# A minibinder against a stage 0 sporulation protein A homolog

The starting design is an 84-residue minibinder that lays its β-strands across helices and a loop of the target, a stage 0 sporulation protein A homolog from the Terrabacteria group. All structures and effects on binding described here are computed estimates, untested by experiment.

Target sequence: MVRLLIIEDEKAIQSVLYELLTEAGYRVTLANDGLEGLSQFEKQYFSLILLDIMMPKIDGYAVCEIIRKNSDIPIIMLTAMDEEEAQVKAFELQADDYITKPFSLKLVLMRIEAVLRRTKEKVENHNIFISHGIKLDTNRHTVEVNGKEINLTQLEFDILEVFMKHRNQVLTRDNLINQVWGYDFTGDEKAVNIHVMNLRRKLDIDCIQTVRGVGYKFESED

Starting binder: MNLQQIDDDWWAFLFRLKDGSALLVLARESEKGRGELKAMIRLKNANISEEKFKKLAKEAVEKLKKGEKPTVEEEGSEVEVEVR

Structure prediction before any mutation:
């Protein structure tokens, strides 16, 4: 049974999310603020975190930053802030997605399912991809650059996998969205650019080219 | 045990890292009820007593209230402190 942690201080929203997600078959743990959320995260394993930004004691930005010290667990931020700066901040702190308030319960459920589907699509076959000193092992879920293991979020790993499976092919933002987030993606295309930027930074190798007006390409060494 | 309210609007939390170190997290709740991160102190050893945790947290908050960067030593060495 998939376990979800919901970190949200507003009781009405908590209750609605609890009922929705329990009815969908998830095991739900609630936290009333960011510090309680961190405490619960330390005590138990979870498959995904729903994290409100505006909370007492410690806000969702800080919670996200702290969790990322230890974990690549999927994090979906809940926010009343839809400004570009807030979106950039959330993704720079390595959140996987975000949902602006007010939100539909159907959208929340679809976003959770999409994120979990990406993480559950484990390698059914062994695939090792090697290029530019990057070694991606989809079975072990590891990435090494020049022999040194690096930490990618689940989403960054999935993006790299898609690139390495389609080496030397130009992938449009729609191609990436469809293959990484799925056909039911309703988010902002700008999120794709931010995740690719974060991936580039972590690889620190000039292997992903922007093809202006079209998309991205992972170049083969040869 | 790993959570301490220092005064009316300051909180401290000890978050254990995988390498055996810990983050002493200090946050302050604003008048609007938003808990803003104010500092993170990286302790090399996560196994500190509750008494030591409370003392470190109180001292760090007193420095932060004065606009000063907390200075913390662990085993005679200065530890990493990030102020926000």
């Amino acid at each position: 049974m998939v376990r979800l942690l919901i970190i949200e201080d507003e009781k009405a929203i908590q209750s609605v999310l609890y009922e929705l997600l329990t009815e969908a078959g998830y095991r739900v743990t609630l936290a009333n603020d960011g510090l309680e959320g961190l405490s619960q995260f330390e005590k138990q394993y979870f498959s995904l975190i729903l994290l409100d930004i505006m909370m007492p004691k410690i806000d969702g930005y800080a919670v996200c930053e702290i969790i990322r010290k230890n974990s690549d667990i999927p994090i979906i931020m809940l926010t009343a802030m839809d400004e570009e700066e807030a979106q950039v901040k959330a993704f720079e702190l390595q959140a996987d997605d975000y949902i602006t308030k007010p939100f539909s319960l159907k959208l929340v459920l679809m976003r959770i399912e999409a994120v979990l589907r990406r993480t559950k699509e484990k390698v059914e076959n062994h695939n090792i991809f090697i290029s530019h000193g990057i070694k991606l092992d989809t079975n072990r879920h590891t990435v090494e650059v020049n022999g040194k293991e690096i930490n990618l979020t689940q989403l960054e790993f999935d993006i790299l996998e898609v690139f390495m499976k389609h080496r030397n092919q130009v992938l449009t933002r729609d191609n990436l969205i469809n293959q990484v987030w799925g056909y039911d993606f309703t988010g902002d295309e700008k999120a794709v650019n931010i995740h690719v930027m974060n991936l580039r930074r972590k690889l620190d190798i000039d292997c992903i080219q922007t093809v202006r007006g079209v998309g991205y390409k992972f170049e083969s060494e040869d | 045990m790993n959570l301490q309210q220092i005064d009316d609007d300051w909180w401290a939390f000890l978050f254990r890292l995988k390498d055996g170190s810990a983050l002493l997290v200090l946050a302050r709740e604003s008048e609007k009820g938003r808990g803003e991160l104010k500092a993170m102190i990286r302790l090399k050893n996560a196994n500190i007593s509750e008494e030591k945790f409370k003392k470190l947290a109180k001292e760090a908050v007193e420095k932060l209230k004065k606009g000063e960067k907390p200075t913390v030593e662990e085993e005679g060495s200065e530890v990493e402190v990030e102020v926000r």

Strand 2 of the binder sets Trp11, Phe13 and Phe15 along the target helix bearing Leu35 and Leu38. Strands 3 and 4 meet the target's loop from Met54 to Asp59 and the helix that follows. Binder Arg34 and Arg84 form salt bridges with target Asp59 and Glu65, respectively. Each step makes one or more substitutions in the running best, initially this design.

## Strands 3 and 4

Step 1 is Leu23Ala, on strand 3, where the leucine rests against target Lys69. According to the structural model, it plainly decreases binding. Ala23 has no lasting contact, and a few contacts elsewhere fade, although binder Glu29 gains a hydrogen bond to the backbone of target Lys57. A methyl group is probably too short to reach the lysine's aliphatic stem.

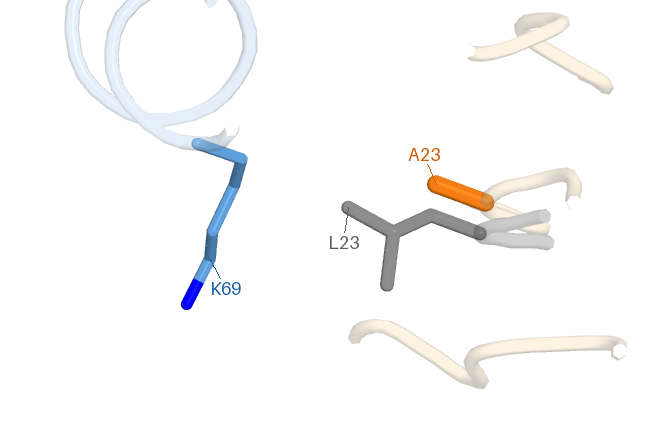
Leu23Ala beside target Lys69, with the old side chain in gray, the new one in orange and the target in blue. The close-ups each come from a single predicted structure, whose polar contacts are dashed; a bond that most other predictions lack is treated as absent in the text.

Step 2, Gly35Val, replaces a strand 4 glycine whose backbone hydrogen-bonds to the backbones of target Met55 and Asp59. The predicted verdict is greatly reduced binding. The model finds no reliable placement for the binder, likely because so close an approach of main chains leaves no room for a branched side chain.

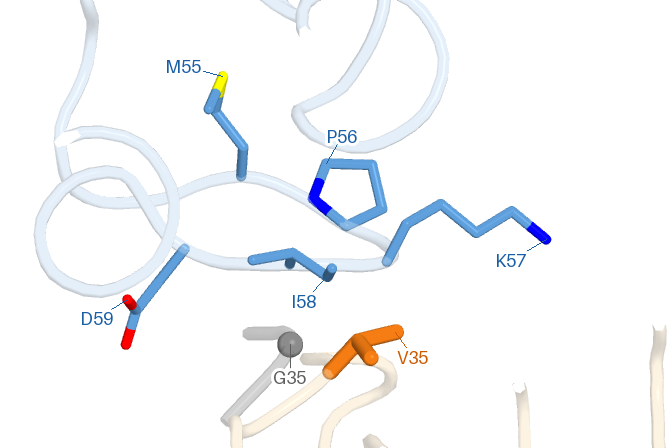
Gly35Val with the target loop from Met55 to Asp59.

Step 3 is Val25Trp, at a strand 3 valine lying against target Ile66. Introduced into the binder, it gives a predicted affinity that is severely compromised. The binding mode becomes uncertain, and the indole may simply be too big for a space that valine fits.

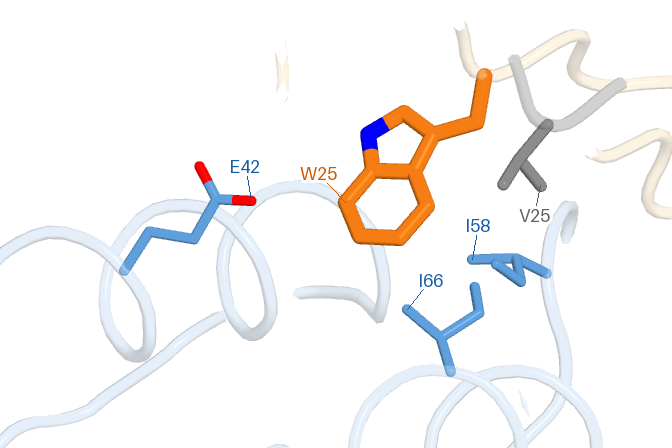
Val25Trp with target Glu42, Ile58 and Ile66.

## The C-terminus and strand 2

In step 4, Arg84Asn replaces the terminal arginine that pairs with target Glu65. It yields a binder expected to grip the target far less firmly than the running best. Asn84 makes no stable contact, and binder Met40 now touches Glu65. Asparagine is short and neutral, so the missing salt bridge is the likely cause.

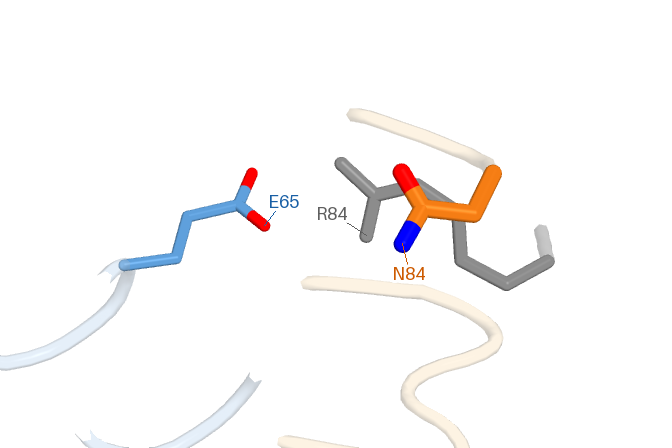
Arg84Asn near target Glu65.

Step 5, Leu17Tyr/Arg84Asn, combines that substitution with one at a strand 2 leucine touching target Asn70. The takeaway from the model is that binding deteriorates sharply. No dependable complex emerges. Arg84Asn is already costly alone, so little can be concluded about the tyrosine.

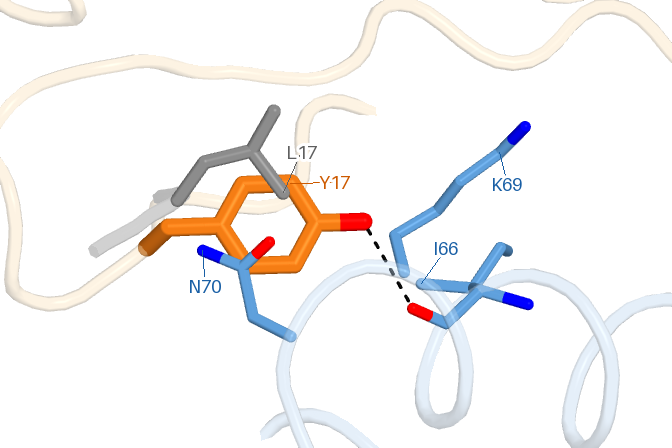
Leu17Tyr with target Ile66, Lys69 and Asn70.

Step 6 puts a different residue in place of the arginine facing target Glu65: Arg84Tyr. This is predicted to weaken binding greatly. Tyr84 both lies against Glu65 and hydrogen-bonds to it, while binder Phe13 loses touch with target Ser39. Reaching the glutamate is apparently not enough, which points to the positive charge as what matters.

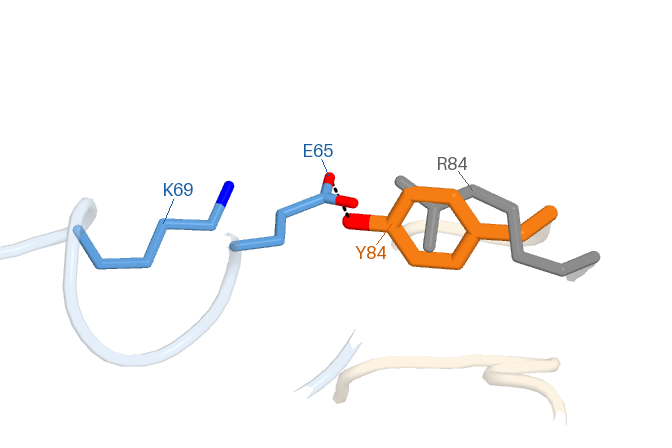
Arg84Tyr with target Glu65 and Lys69.

Step 7 is Phe15Gln/Arg84Glu. The phenylalanine sits among target Leu38, Phe41 and Ile66, and the arginine pairs with target Glu65. According to the structural model, the pair decreases binding by a wide margin. The binder cannot be placed with confidence. A polar amide in a hydrophobic patch and an acid facing an acid could each be responsible.

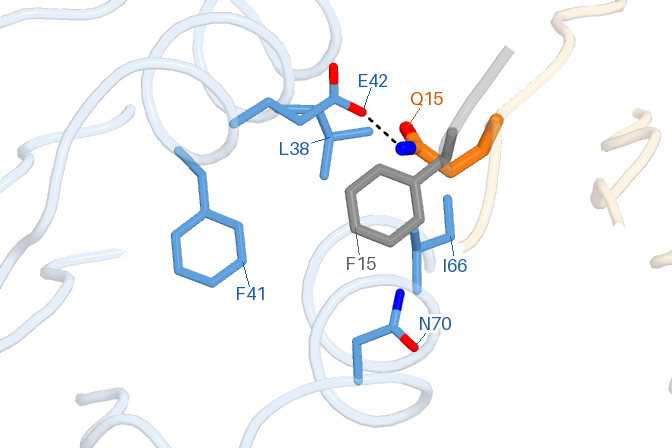
Phe15Gln with target Leu38, Phe41, Glu42, Ile66 and Asn70.

## Across the binder's sheet

Step 8, Glu29Asp/Glu82Asp, shortens two acidic side chains. Glu29, on strand 3, leans on target Pro56, and Glu82, on strand 5, lies near the like charge of target Glu65. The computed verdict is plainly improved binding, and this design becomes the running best. Asp29 hydrogen-bonds to the backbone of target Lys57, Asp82 has no persistent contact, and binder Phe15 also reaches target Asn70. The hydrogen bond, reduced repulsion or both may account for the gain.

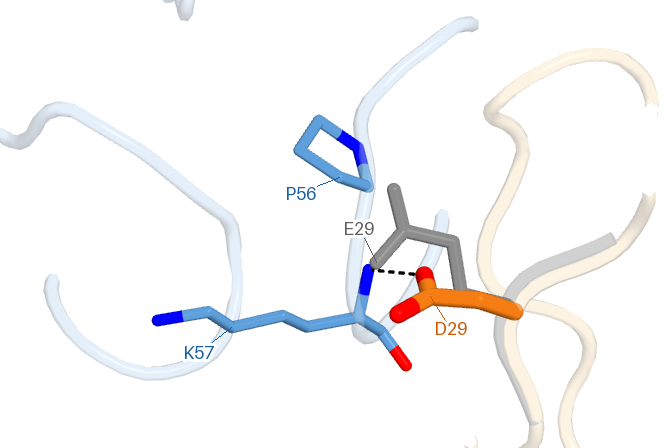
Glu29Asp with target Pro56 and Lys57.

Step 9 is Phe15Leu, at a ring that now touches target Leu38, Phe41, Glu42, Ile66 and Asn70. Once introduced, it gives a modeled affinity that is badly compromised. Leu15 keeps only Leu38 and Glu42. The binder shifts, losing the backbone hydrogen bond from its Arg16 to target Asn70 while picking up contacts elsewhere. Hydrophobicity alone seems insufficient, and the broad, flat ring is probably needed to span both helices.

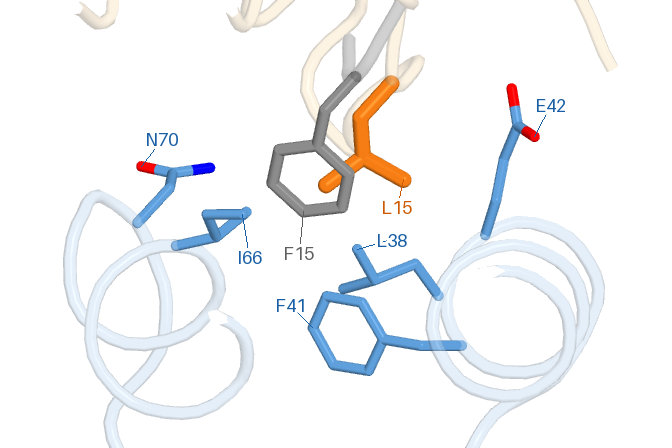
Phe15Leu with target Leu38, Phe41, Glu42, Ile66 and Asn70.

Step 10, Phe13Tyr/Phe15Met, changes that same ring and its neighbor, which covers target Leu35, Leu38 and Ser39. The resulting binder is predicted to grip much less firmly than the running best. Tyr13 keeps those contacts and adds hydrogen bonds to target Glu42 and the Ser39 backbone, but Met15 lets go of Leu38 and Asn70. Poorer filling at position 15 would fit the leucine result, though the tyrosine's own effect is unknown.

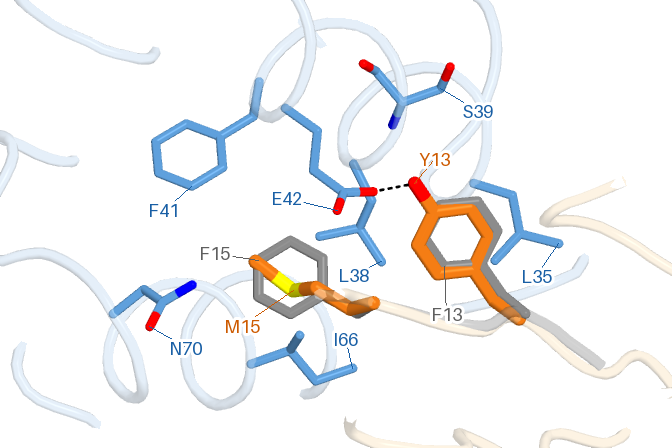
Phe13Tyr/Phe15Met with target Leu35, Leu38, Ser39, Phe41, Glu42 and Ile66.

Step 11 is Ala27Ser, where a strand 3 alanine touches target Ile58. The takeaway is that predicted binding plainly improves, making this the running best. Ser27 stays against Ile58 and adds a hydrogen bond to the backbone of target Lys57. The small hydroxyl likely satisfies a polar main-chain group without crowding the loop.

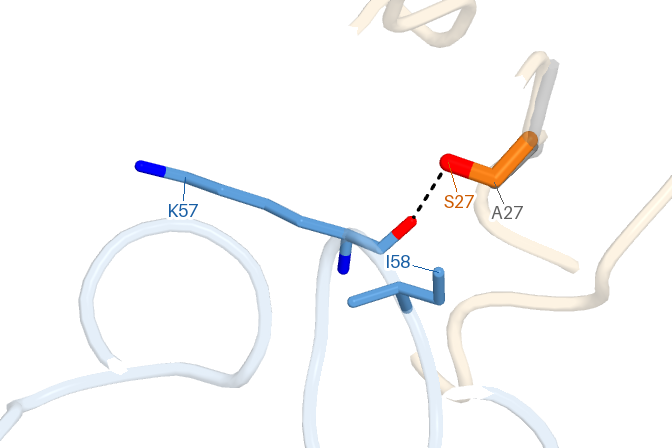
Ala27Ser with target Lys57 and Ile58.

Step 12, Val25Ile/Asp82Glu, enlarges the valine on target Ile66 and restores glutamate where the aspartate has no regular partner. The pair has essentially no effect on predicted binding and is not kept. Ile25 still meets Ile66, Glu82 again approaches target Glu65, and binder Met40 touches target Lys69. Both substitutions may be tolerated, or small effects may cancel.

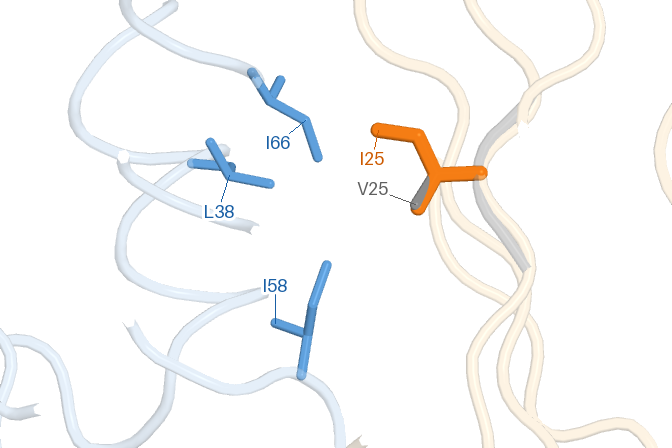
Val25Ile with target Leu38, Ile58 and Ile66, the old binder laid onto the new pose.

Step 13 is Leu3Ile/Phe15Leu. The strand 1 leucine rests on target Leu35, and the phenylalanine bridges target Leu38, Phe41 and Ile66. According to the structural model, binding decreases steeply. Ile3 holds its contact, but Leu15 touches only target Glu42. Given step 9, losing the ring is probably explanation enough.

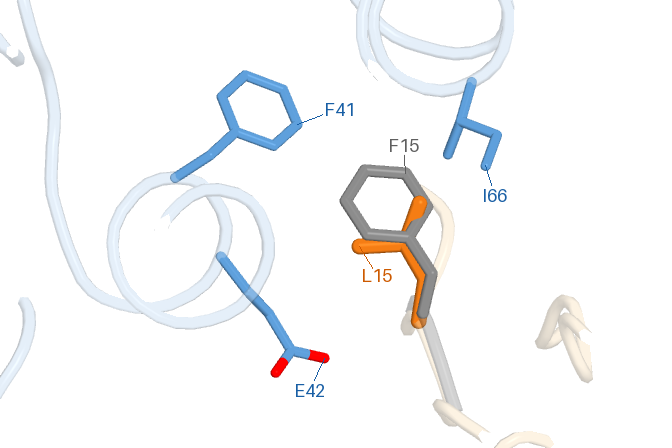
Phe15Leu with target Phe41, Glu42 and Ile66, the old binder laid onto the new pose.

## The sheet and the binder's helix

Step 14, Phe15His/Glu36Phe, alters the same bridging ring along with a strand 4 glutamate that only grazes target Asp59. The modeled verdict is strongly reduced binding. No trustworthy arrangement of the complex is found. Histidine is aromatic but smaller and more polar, so it may suit the hydrophobic patch poorly, although Phe36 could also contribute.

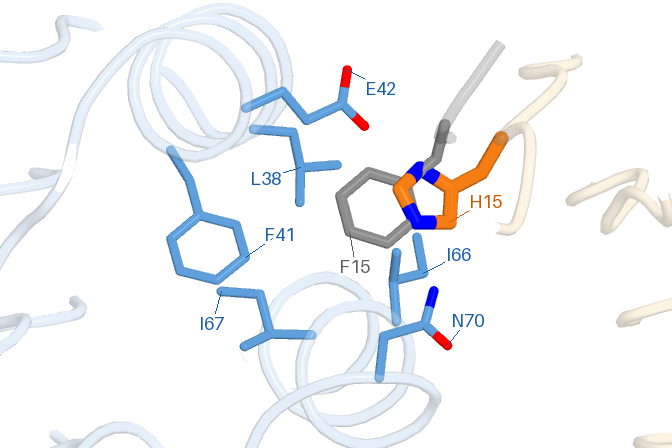
Phe15His with target Leu38, Phe41, Glu42, Ile66 and Asn70.

Step 15 is Lys55Arg, in the binder's first helix, where the lysine makes no sustained contact with the target. Introduced there, it gives a predicted affinity that is roughly conserved, and the running best stands. Arg55 likewise finds no partner, as might be expected of a charge-preserving swap away from the interface.

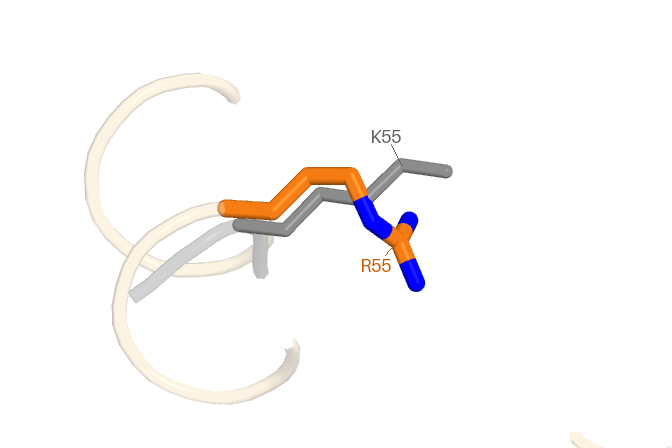
Lys55Arg, with no target residue close enough to be drawn.

Step 16, Phe15Ile/Gly35Tyr, replaces both the ring between the target's helices and the glycine bonded to target Met55 and Asp59. It yields a binder computed to hold the target far less firmly than the running best. The model cannot settle on a pose. Either substitution could suffice, since isoleucine lacks the ring's breadth and tyrosine adds bulk where even valine appears not to fit.

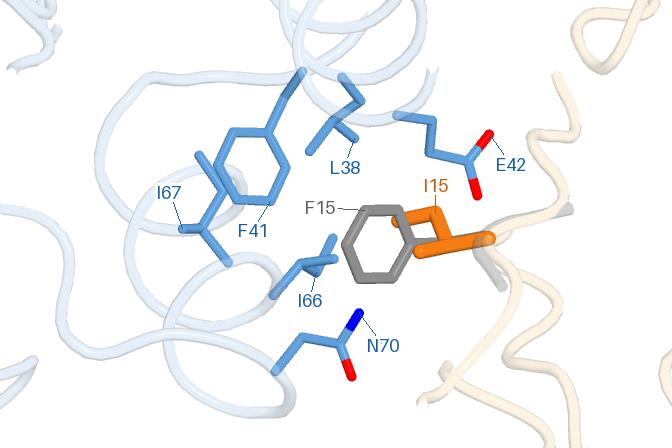
Phe15Ile with target Leu38, Phe41, Ile66 and Asn70, the variant laid onto the earlier design's pose.

Step 17 is Leu23Val/Met40Phe. The leucine lies on target Lys69, while the strand 4 methionine just brushes target Glu65, Ile66 and Lys69. The takeaway from the prediction is that binding deteriorates greatly. Val23 retains its contact and Phe40 presses on all three residues, yet strand 2 loses contacts, including the backbone hydrogen bond from binder Arg16 to target Glu42. The new ring may wedge the sheet away, but the two substitutions cannot be separated.

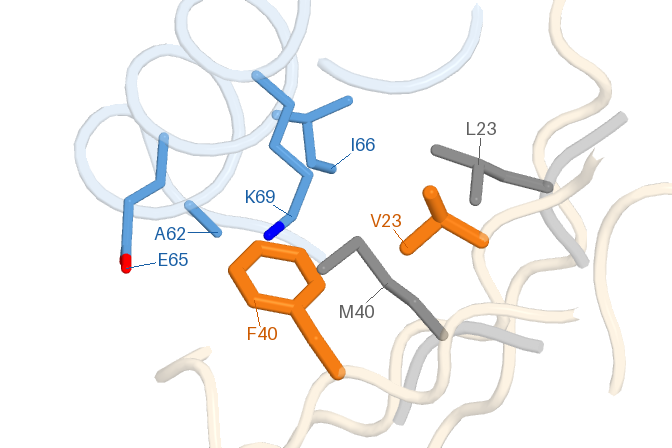
Leu23Val/Met40Phe with target Ala62, Glu65, Ile66 and Lys69.

## What the target wants

The overall best is the design from step 11, carrying Ala27Ser/Glu29Asp/Glu82Asp. It is predicted to bind far better than the start, with a confidently modeled interface.

Final binder: MNLQQIDDDWWAFLFRLKDGSALLVLSRDSEKGRGELKAMIRLKNANISEEKFKKLAKEAVEKLKKGEKPTVEEEGSEVEVDVR

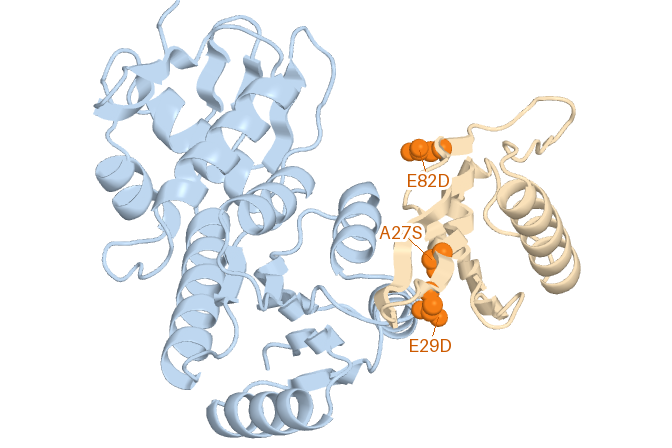
The final complex, with the target in pale blue, the binder in pale orange and side chains that differ from the start as orange spheres.

The predictions favor phenylalanine at binder position 15, spanning target Leu38, Phe41 and Ile66, with medium-sized aliphatic residues nearby: leucine at 23 against target Lys69, and valine or perhaps isoleucine at 25 against target Ile66. Along the target's loop, they favor glycine at binder position 35 and serine at 27, both bonding to the main chain. Aspartate at 29 also bonds there, though its benefit is seen only together with Asp82. At position 84 they favor arginine, opposite target Glu65.

The same predictions argue against bulk at binder position 35, tryptophan at 25, alanine at 23, a smaller or more polar residue at 15, and loss of the positive charge at 84. Added contacts elsewhere do not make up for these losses in the designs tried.